The target was the ATP synthase epsilon chain from Elusimicrobiota.

Target sequence: MSKKLTLNLITPEKQLISNREADMVVLPALLGEMGILPGHIKTIVQLGMGSLRYKNDGKEEEFAVLGGFAEVLHNVVNVFAEGADLADEIDEEVEKQKIKAVKESLSRKDADIDFELAEIEIKQAIARMKVKKRHM

Starting nanobody, numbered sequentially along its chain: DVQLQASGGGSVQAGGSLRLSCVASQNTSNFYFMGWYRQVPGSQRERVALIIGDGTKYAGSVEGRFTISRDNAKNSIYLQMNNLKPEDSAVYYCRALLDDEYWGQGTQVTVSS

Predicted complex (target, then binder):
Amino acid sequence: MSKKLTLNLITPEKQLISNREADMVVLPALLGEMGILPGHIKTIVQLGMGSLRYKNDGKEEEFAVLGGFAEVLHNVVNVFAEGADLADEIDEEVEKQKIKAVKESLSRKDADIDFELAEIEIKQAIARMKVKKRHM
Amino acid sequence: DVQLQASGGGSVQAGGSLRLSCVASQNTSNFYFMGWYRQVPGSQRERVALIIGDGTKYAGSVEGRFTISRDNAKNSIYLQMNNLKPEDSAVYYCRALLDDEYWGQGTQVTVSS
């Protein structure tokens, strides 16, 4: 009997984690963090923006996840994220510059400025910085 | 930690005006996003007006009648509401984004015929 989960983390652009063993996974579910252990019941989880973590043999890895969903079935955790970043690779200054760029684009008199997309981009940058702060 | 305190609500006749205020516990120039939302009991909270940088955006139902503004010296944002209609009656909430999402406690606006 296996005492491990199998974790996959998939984004539209690439697969960040492929068949990785884990003792536990923490998901950023919409209503709060959700911990998954081996033997967890079948479920589909809607994800917010936040920290995805997993531990394997005393080592922990952390990612920012930017929405999506996860499915848990037979000790396999498949995370289908709208976007994801390794916490160690997040640069707070880069995220601040992304917010600045969005603000500057909204100051132009272009007819096609999408405030709803701008809000999403700002929220994503904030979520990444929050995960980075937690990680450090 | 950020706190937002909304005020300025009240009762007014249709066609009248109100000015809502939202005072933040820190300088409003630090926020990435600020806005006003409103909610009628039994409905979802709806977006009324937003400020991102120097840009503003309004819901179609309030455009031309409402103006969002910011006074960083007073750590405040405002919603000037003119030509009020009974359909504008709701609890109005201010919102800000910084390291997290923050909401004010709401202020009731009631517009009578």

All structures and binding effects described here were predicted by computation, not measured.

## Variant 1: positions 32 and 33

Replacing tyrosine 32 with glutamine and phenylalanine 33 with asparagine, both in CDR1, gave a predicted gain. Gln32 kept the tyrosine's packing against target Ile99, Ile122 and Ile126 and added a hydrogen bond to target Lys103. Asn33 traded packing on target Glu119 for a hydrogen bond to it. Either amide may have helped, and both were carried forward.

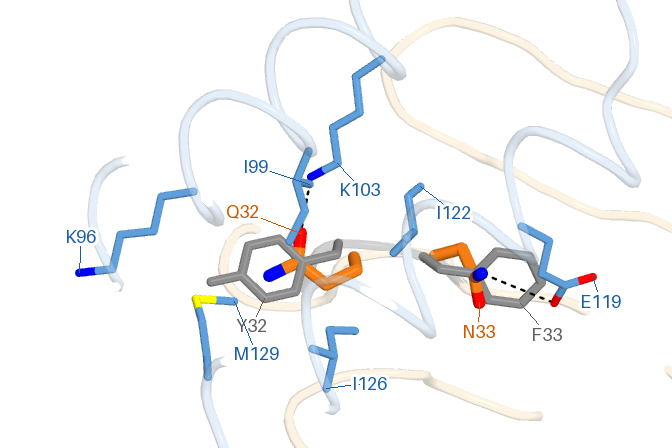
Tyrosine 32 to glutamine and phenylalanine 33 to asparagine near target Lys103, Glu119, Ile122 and Ile126, with old side chains gray, new ones orange and target residues blue. Throughout, dashed lines are the polar contacts of just the one model drawn; the text counts only contacts that most of the models share.

## Variant 2: positions 52 and 53

With isoleucine 52 to arginine and glycine 53 to asparagine in CDR2, predicted affinity fell sharply. Binder Ile52 had rested on target Leu106 and Phe115, while Gly53 only grazed target Lys103. The variant could not be placed reliably, possibly because a charged side chain suited that hydrophobic patch poorly.

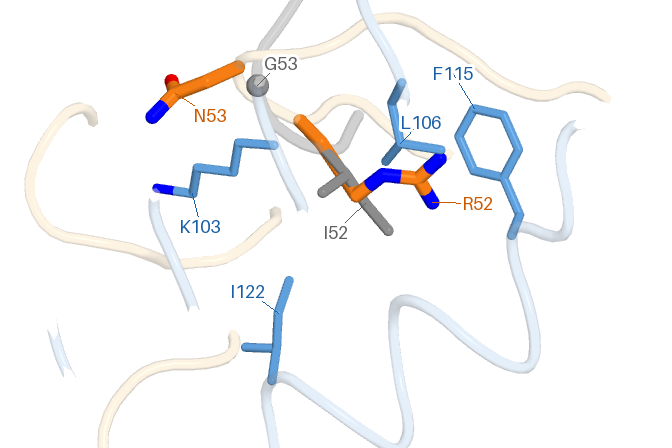
Isoleucine 52 to arginine and glycine 53 to asparagine, overlaid on the earlier pose beside target Lys103, Leu106 and Phe115.

## Variant 3: position 97

Leucine 97 to phenylalanine in CDR3 ranked better and was kept. The leucine had packed only on target Ile126, whereas the ring also covered Ile122 and Lys123 of that helix. This broader packing apparently outweighed three losses: binder Gln32's contact with target Ile99, Asn33's hydrogen bond to target Glu119, and framework Arg47's salt bridge with target Glu116.

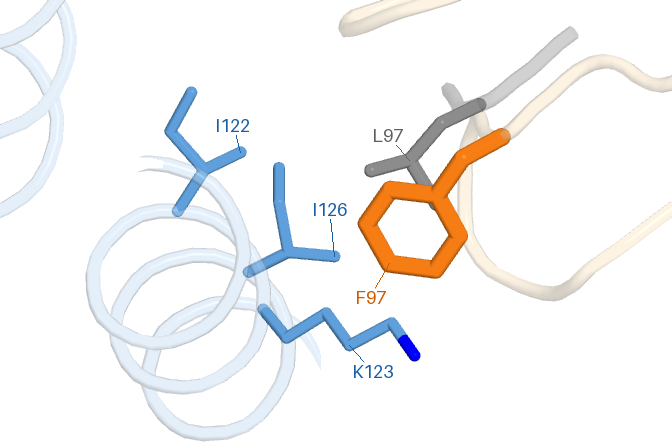
Leucine 97 to phenylalanine beside target Ile122, Lys123 and Ile126.

## Variant 4: positions 52 and 53

Isoleucine 52 to glutamate with glycine 53 to lysine was computed to be strongly unfavorable, and no dependable pose emerged. Either charge at binder position 52 had now accompanied a large predicted loss, suggesting that target Leu106 and Phe115 needed a nonpolar partner. Both variants also replaced Gly53, however, so crowding there could have contributed.

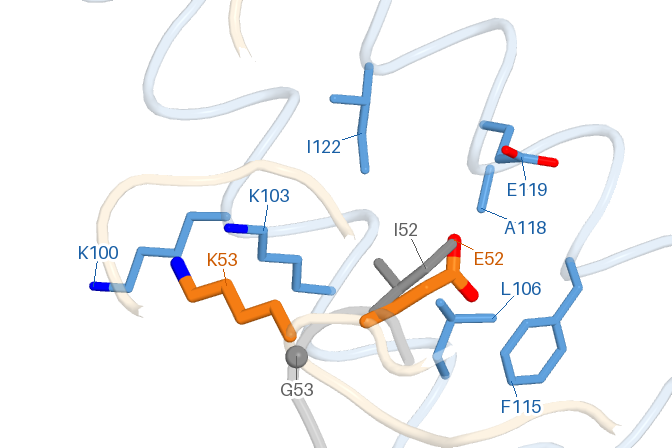
Isoleucine 52 to glutamate and glycine 53 to lysine, overlaid on the earlier pose near target Lys103, Leu106 and Phe115.

## Variant 5: position 54

Aspartate 54 to serine in CDR2 left predicted affinity about the same and was not kept. Both side chains merely brushed target Ser107, so the charge seemed to matter little.

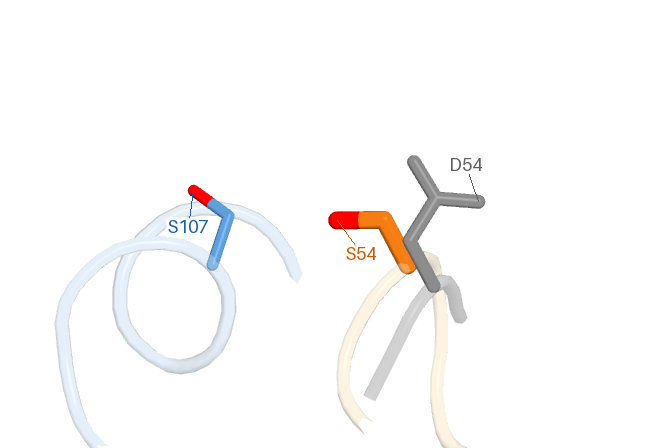
Aspartate 54 to serine near target Ser107.

## Variant 6: positions 31 and 33

Predicted affinity rose with phenylalanine 31 to leucine and asparagine 33 to phenylalanine in CDR1, and both were retained. Binder position 31 only skimmed target Lys103 with either residue. Asn33 had by now little contact with target Glu119, while the restored ring packed on target Glu119, Ile122 and Lys123, although binder Phe97 lost its contact with Ile122. The ring was the likelier source of the gain, since even charged side chains offer carbon stems to pack against.

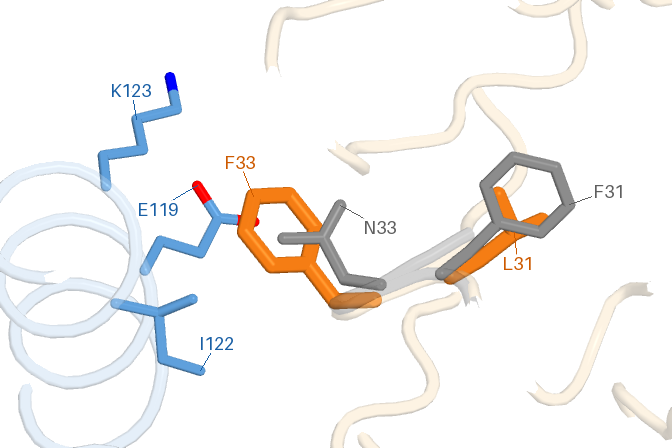
Asparagine 33 to phenylalanine and phenylalanine 31 to leucine, with target Glu119, Ile122 and Lys123.

## Variant 7: positions 28 and 34

Threonine 28 to isoleucine with methionine 34 to alanine ranked about level with the best design so far and was set aside. Neither CDR1 position touched the target consistently, before or after.

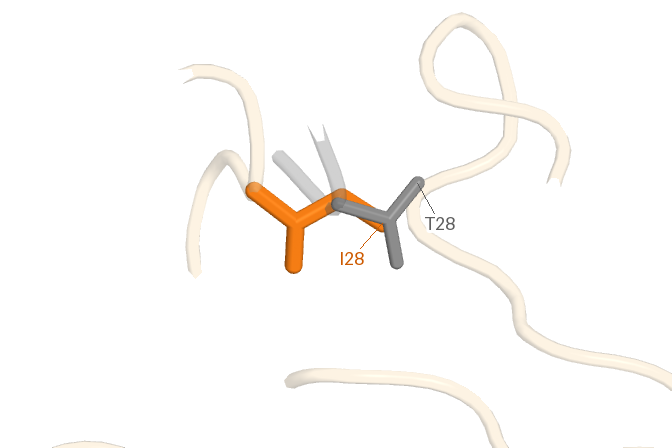
Threonine 28 to isoleucine, with no target residue close enough to draw.

## Variant 8: position 54

Aspartate 54 to serine, tried on the updated design, was again computed to be neutral. The aspartate had no lasting target contact and the serine scarcely reached target Ser107. Binder Asp54 stayed.

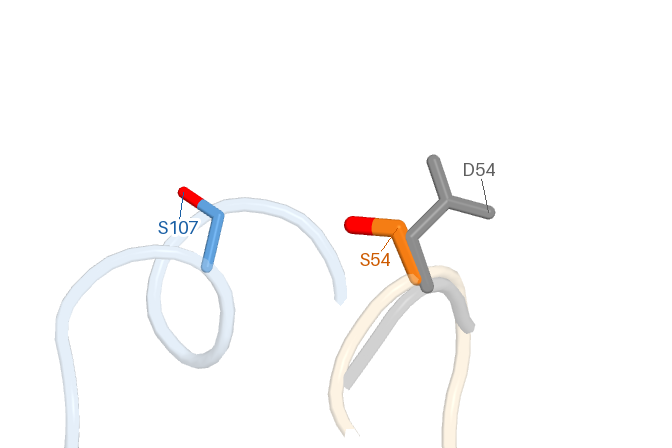
Aspartate 54 to serine beside target Ser107.

## Variant 9: positions 50, 52, 98 and 99

Leucine 50 to alanine and isoleucine 52 to glutamine in CDR2, with leucine 98 to isoleucine and aspartate 99 to lysine in CDR3, ranked far worse. Binder Leu50 and Ile52 had both packed on target Phe115, Leu98 had grazed target Ile126, and Asp99 had made a backbone hydrogen bond to target Lys130. No reliable pose was found. Thinner hydrophobic cover on Phe115 or a new positive charge near Lys130 could have been responsible.

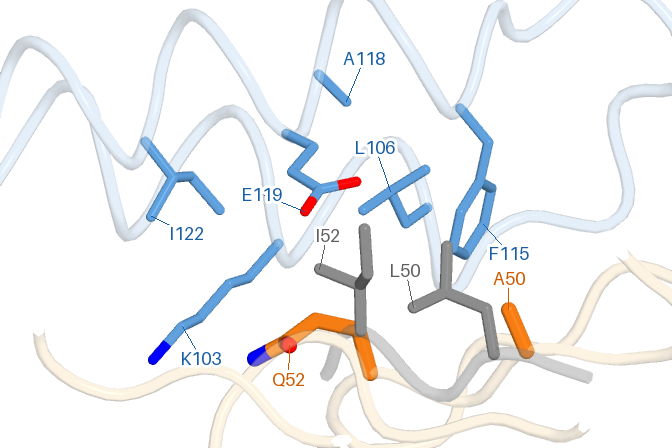
Isoleucine 52 to glutamine and leucine 50 to alanine near target Leu106, Phe115 and Glu119.

## Variant 10: position 32

Glutamine 32 to valine in CDR1 alone brought a large predicted loss. The glutamine had hydrogen-bonded to target Lys103 and packed on target Ile122 and Ile126, but valine kept only the Ile126 contact. The site appeared to reward reach, which the original tyrosine also had, along with a well-placed polar tip.

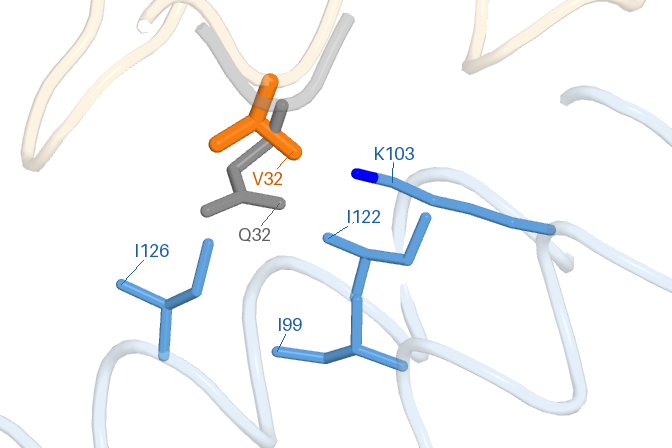
Glutamine 32 to valine among target Ile99, Lys103, Ile122 and Ile126.

## Variant 11: position 28

On its own, threonine 28 to isoleucine made no appreciable predicted difference and was not adopted. Neither side chain engaged the target steadily.

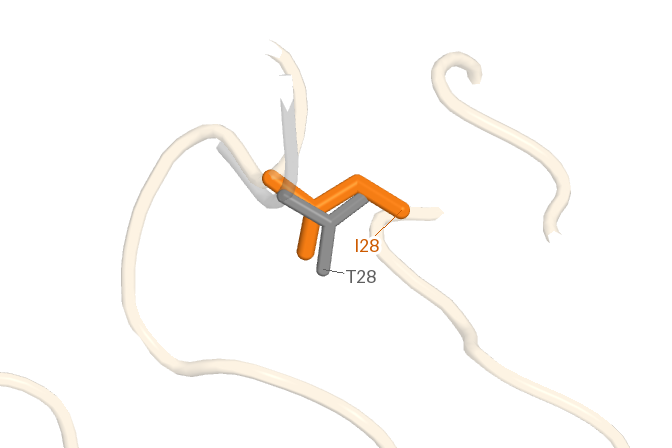
Threonine 28 to isoleucine, with no target residue within drawing distance.

## Variant 12: positions 57 and 97

Lysine 57 to arginine in CDR2 with phenylalanine 97 to leucine in CDR3 was computed to be highly unfavorable. Binder Lys57 had gripped a target loop, hydrogen-bonding to the Asp110 backbone, forming a salt bridge with Asp112, and packing on both and on nearby Phe115. Arginine kept only the Phe115 contact, perhaps because its broad, flat tip fitted poorly despite the same charge. Leu97 held target Ile126 but lost Lys123, and binder Phe33 lost target Ile122, so both replacements may have been costly.

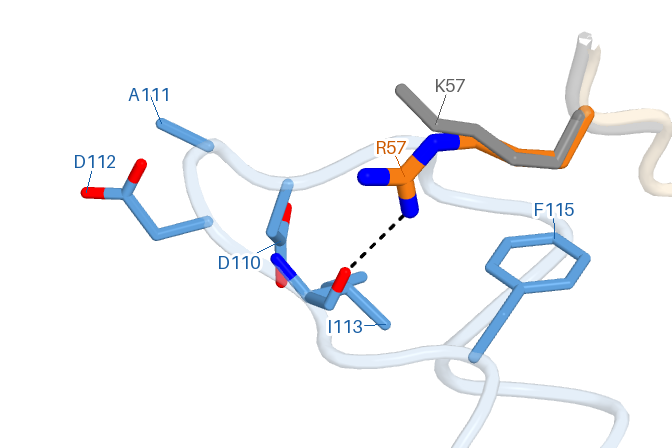
Lysine 57 to arginine beside target Asp110, Asp112 and Phe115.

## Variant 13: positions 28, 29, 34 and 55

Threonine 28 to isoleucine, serine 29 to aspartate and methionine 34 to alanine in CDR1, with glycine 55 to alanine in CDR2, ranked better, and all four were kept. Gly55 had hardly touched target Leu106 and Phe115, whereas alanine's methyl group packed on both. The CDR1 positions made no steady target contact, and the replacements at 28 and 34 had earlier been neutral. Ala55 was thus the most plausible contributor, though an indirect effect of Asp29 could not be excluded.

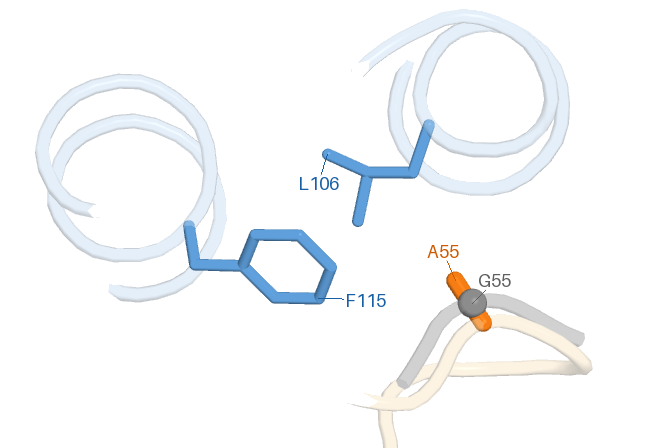
Glycine 55 to alanine beside target Leu106 and Phe115.

## Variant 14: positions 53, 57, 97 and 98

Combining glycine 53 to tyrosine, lysine 57 to arginine, phenylalanine 97 to proline and leucine 98 to phenylalanine made predicted affinity fall steeply. The complex could not be modelled with confidence, leaving the cause uncertain. The variant removed the lysine that held target Asp110 and Asp112 and the ring that covered target Lys123 and Ile126, while adding bulk at two lightly contacting positions.

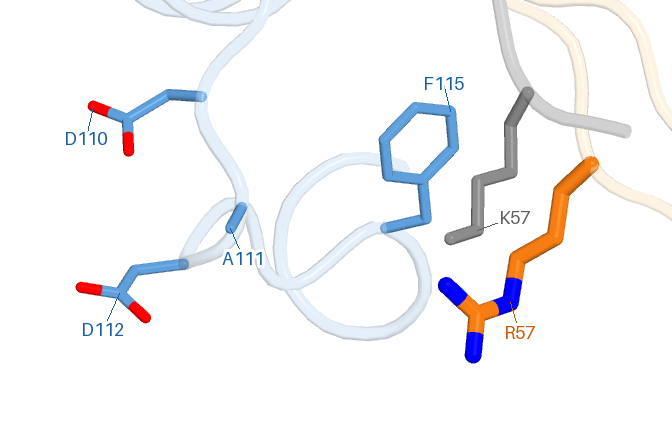
Lysine 57 to arginine near target Asp110, Asp112 and Phe115.

## Variant 15: positions 50, 57, 95 and 98

Leucine 50 to isoleucine and lysine 57 to arginine in CDR2, with arginine 95 to serine and leucine 98 to arginine in CDR3, ranked worse than the best design so far. Binder Ile50 preserved packing on target Phe115 and Glu119, and position 98 still only brushed target Ile126. Arg57 again lost the target loop contacts. Ser95 removed a positive charge close to target Lys123 but gave up a salt bridge with target Glu119. The two lost salt bridges probably contributed.

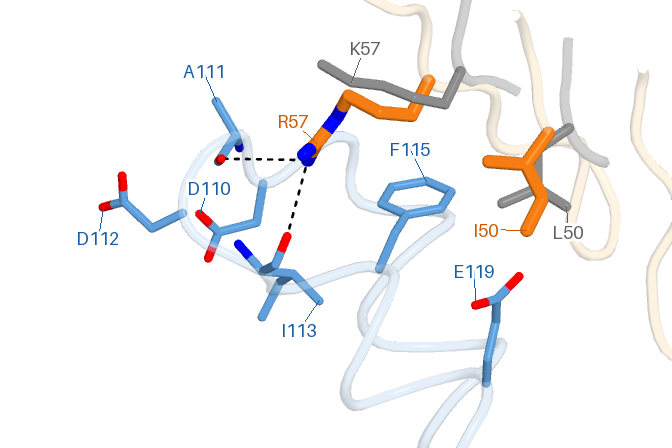
Lysine 57 to arginine and leucine 50 to isoleucine near target Asp110, Asp112, Phe115 and Glu119.

## The final design

Variant 13 was the best overall, ranking far better than the start with a confidently predicted interface. It differed by Ile28, Asp29, Leu31, Gln32, Ala34, Ala55 and Phe97.

Final sequence: DVQLQASGGGSVQAGGSLRLSCVASQNIDNLQFAGWYRQVPGSQRERVALIIGDATKYAGSVEGRFTISRDNAKNSIYLQMNNLKPEDSAVYYCRAFLDDEYWGQGTQVTVSS

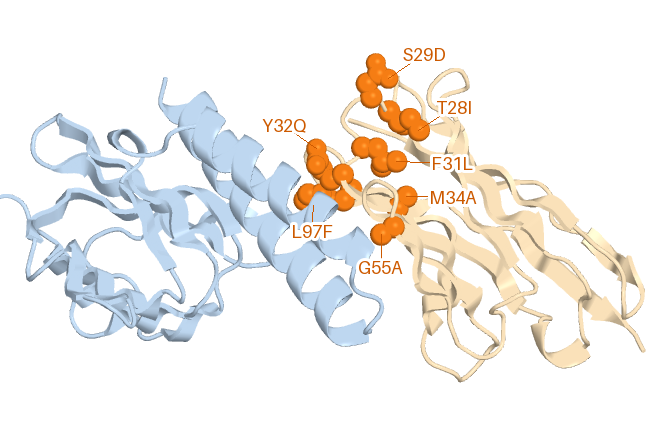
The whole final complex, with the target pale blue, the binder pale orange and side chains that differ from the start as orange spheres.

## What the target wanted

The predictions favored nonpolar cover for target Leu106 and Phe115, supplied by binder Leu50, Ile52 and the small Ala55. Along the target helix from Glu119 to Ile126, they favored aromatic rings at binder positions 33 and 97, with the long, polar Gln32 also reaching target Lys103.

Polar anchors completed the modelled interface. Binder Lys57 held target Asp110 and Asp112, Arg47 and Arg95 paired with target Glu119, Glu101 paired with target Lys123, and Asp99 made a backbone hydrogen bond to target Lys130.

The clearest predicted penalty came from shortening binder Gln32 to valine. Polar or charged residues at 52, larger ones at 53, arginine at 57 and loss of Arg95 also looked best avoided, although each was tried only alongside other replacements. The replacements tried at 28, 34 and 54 had little predicted effect.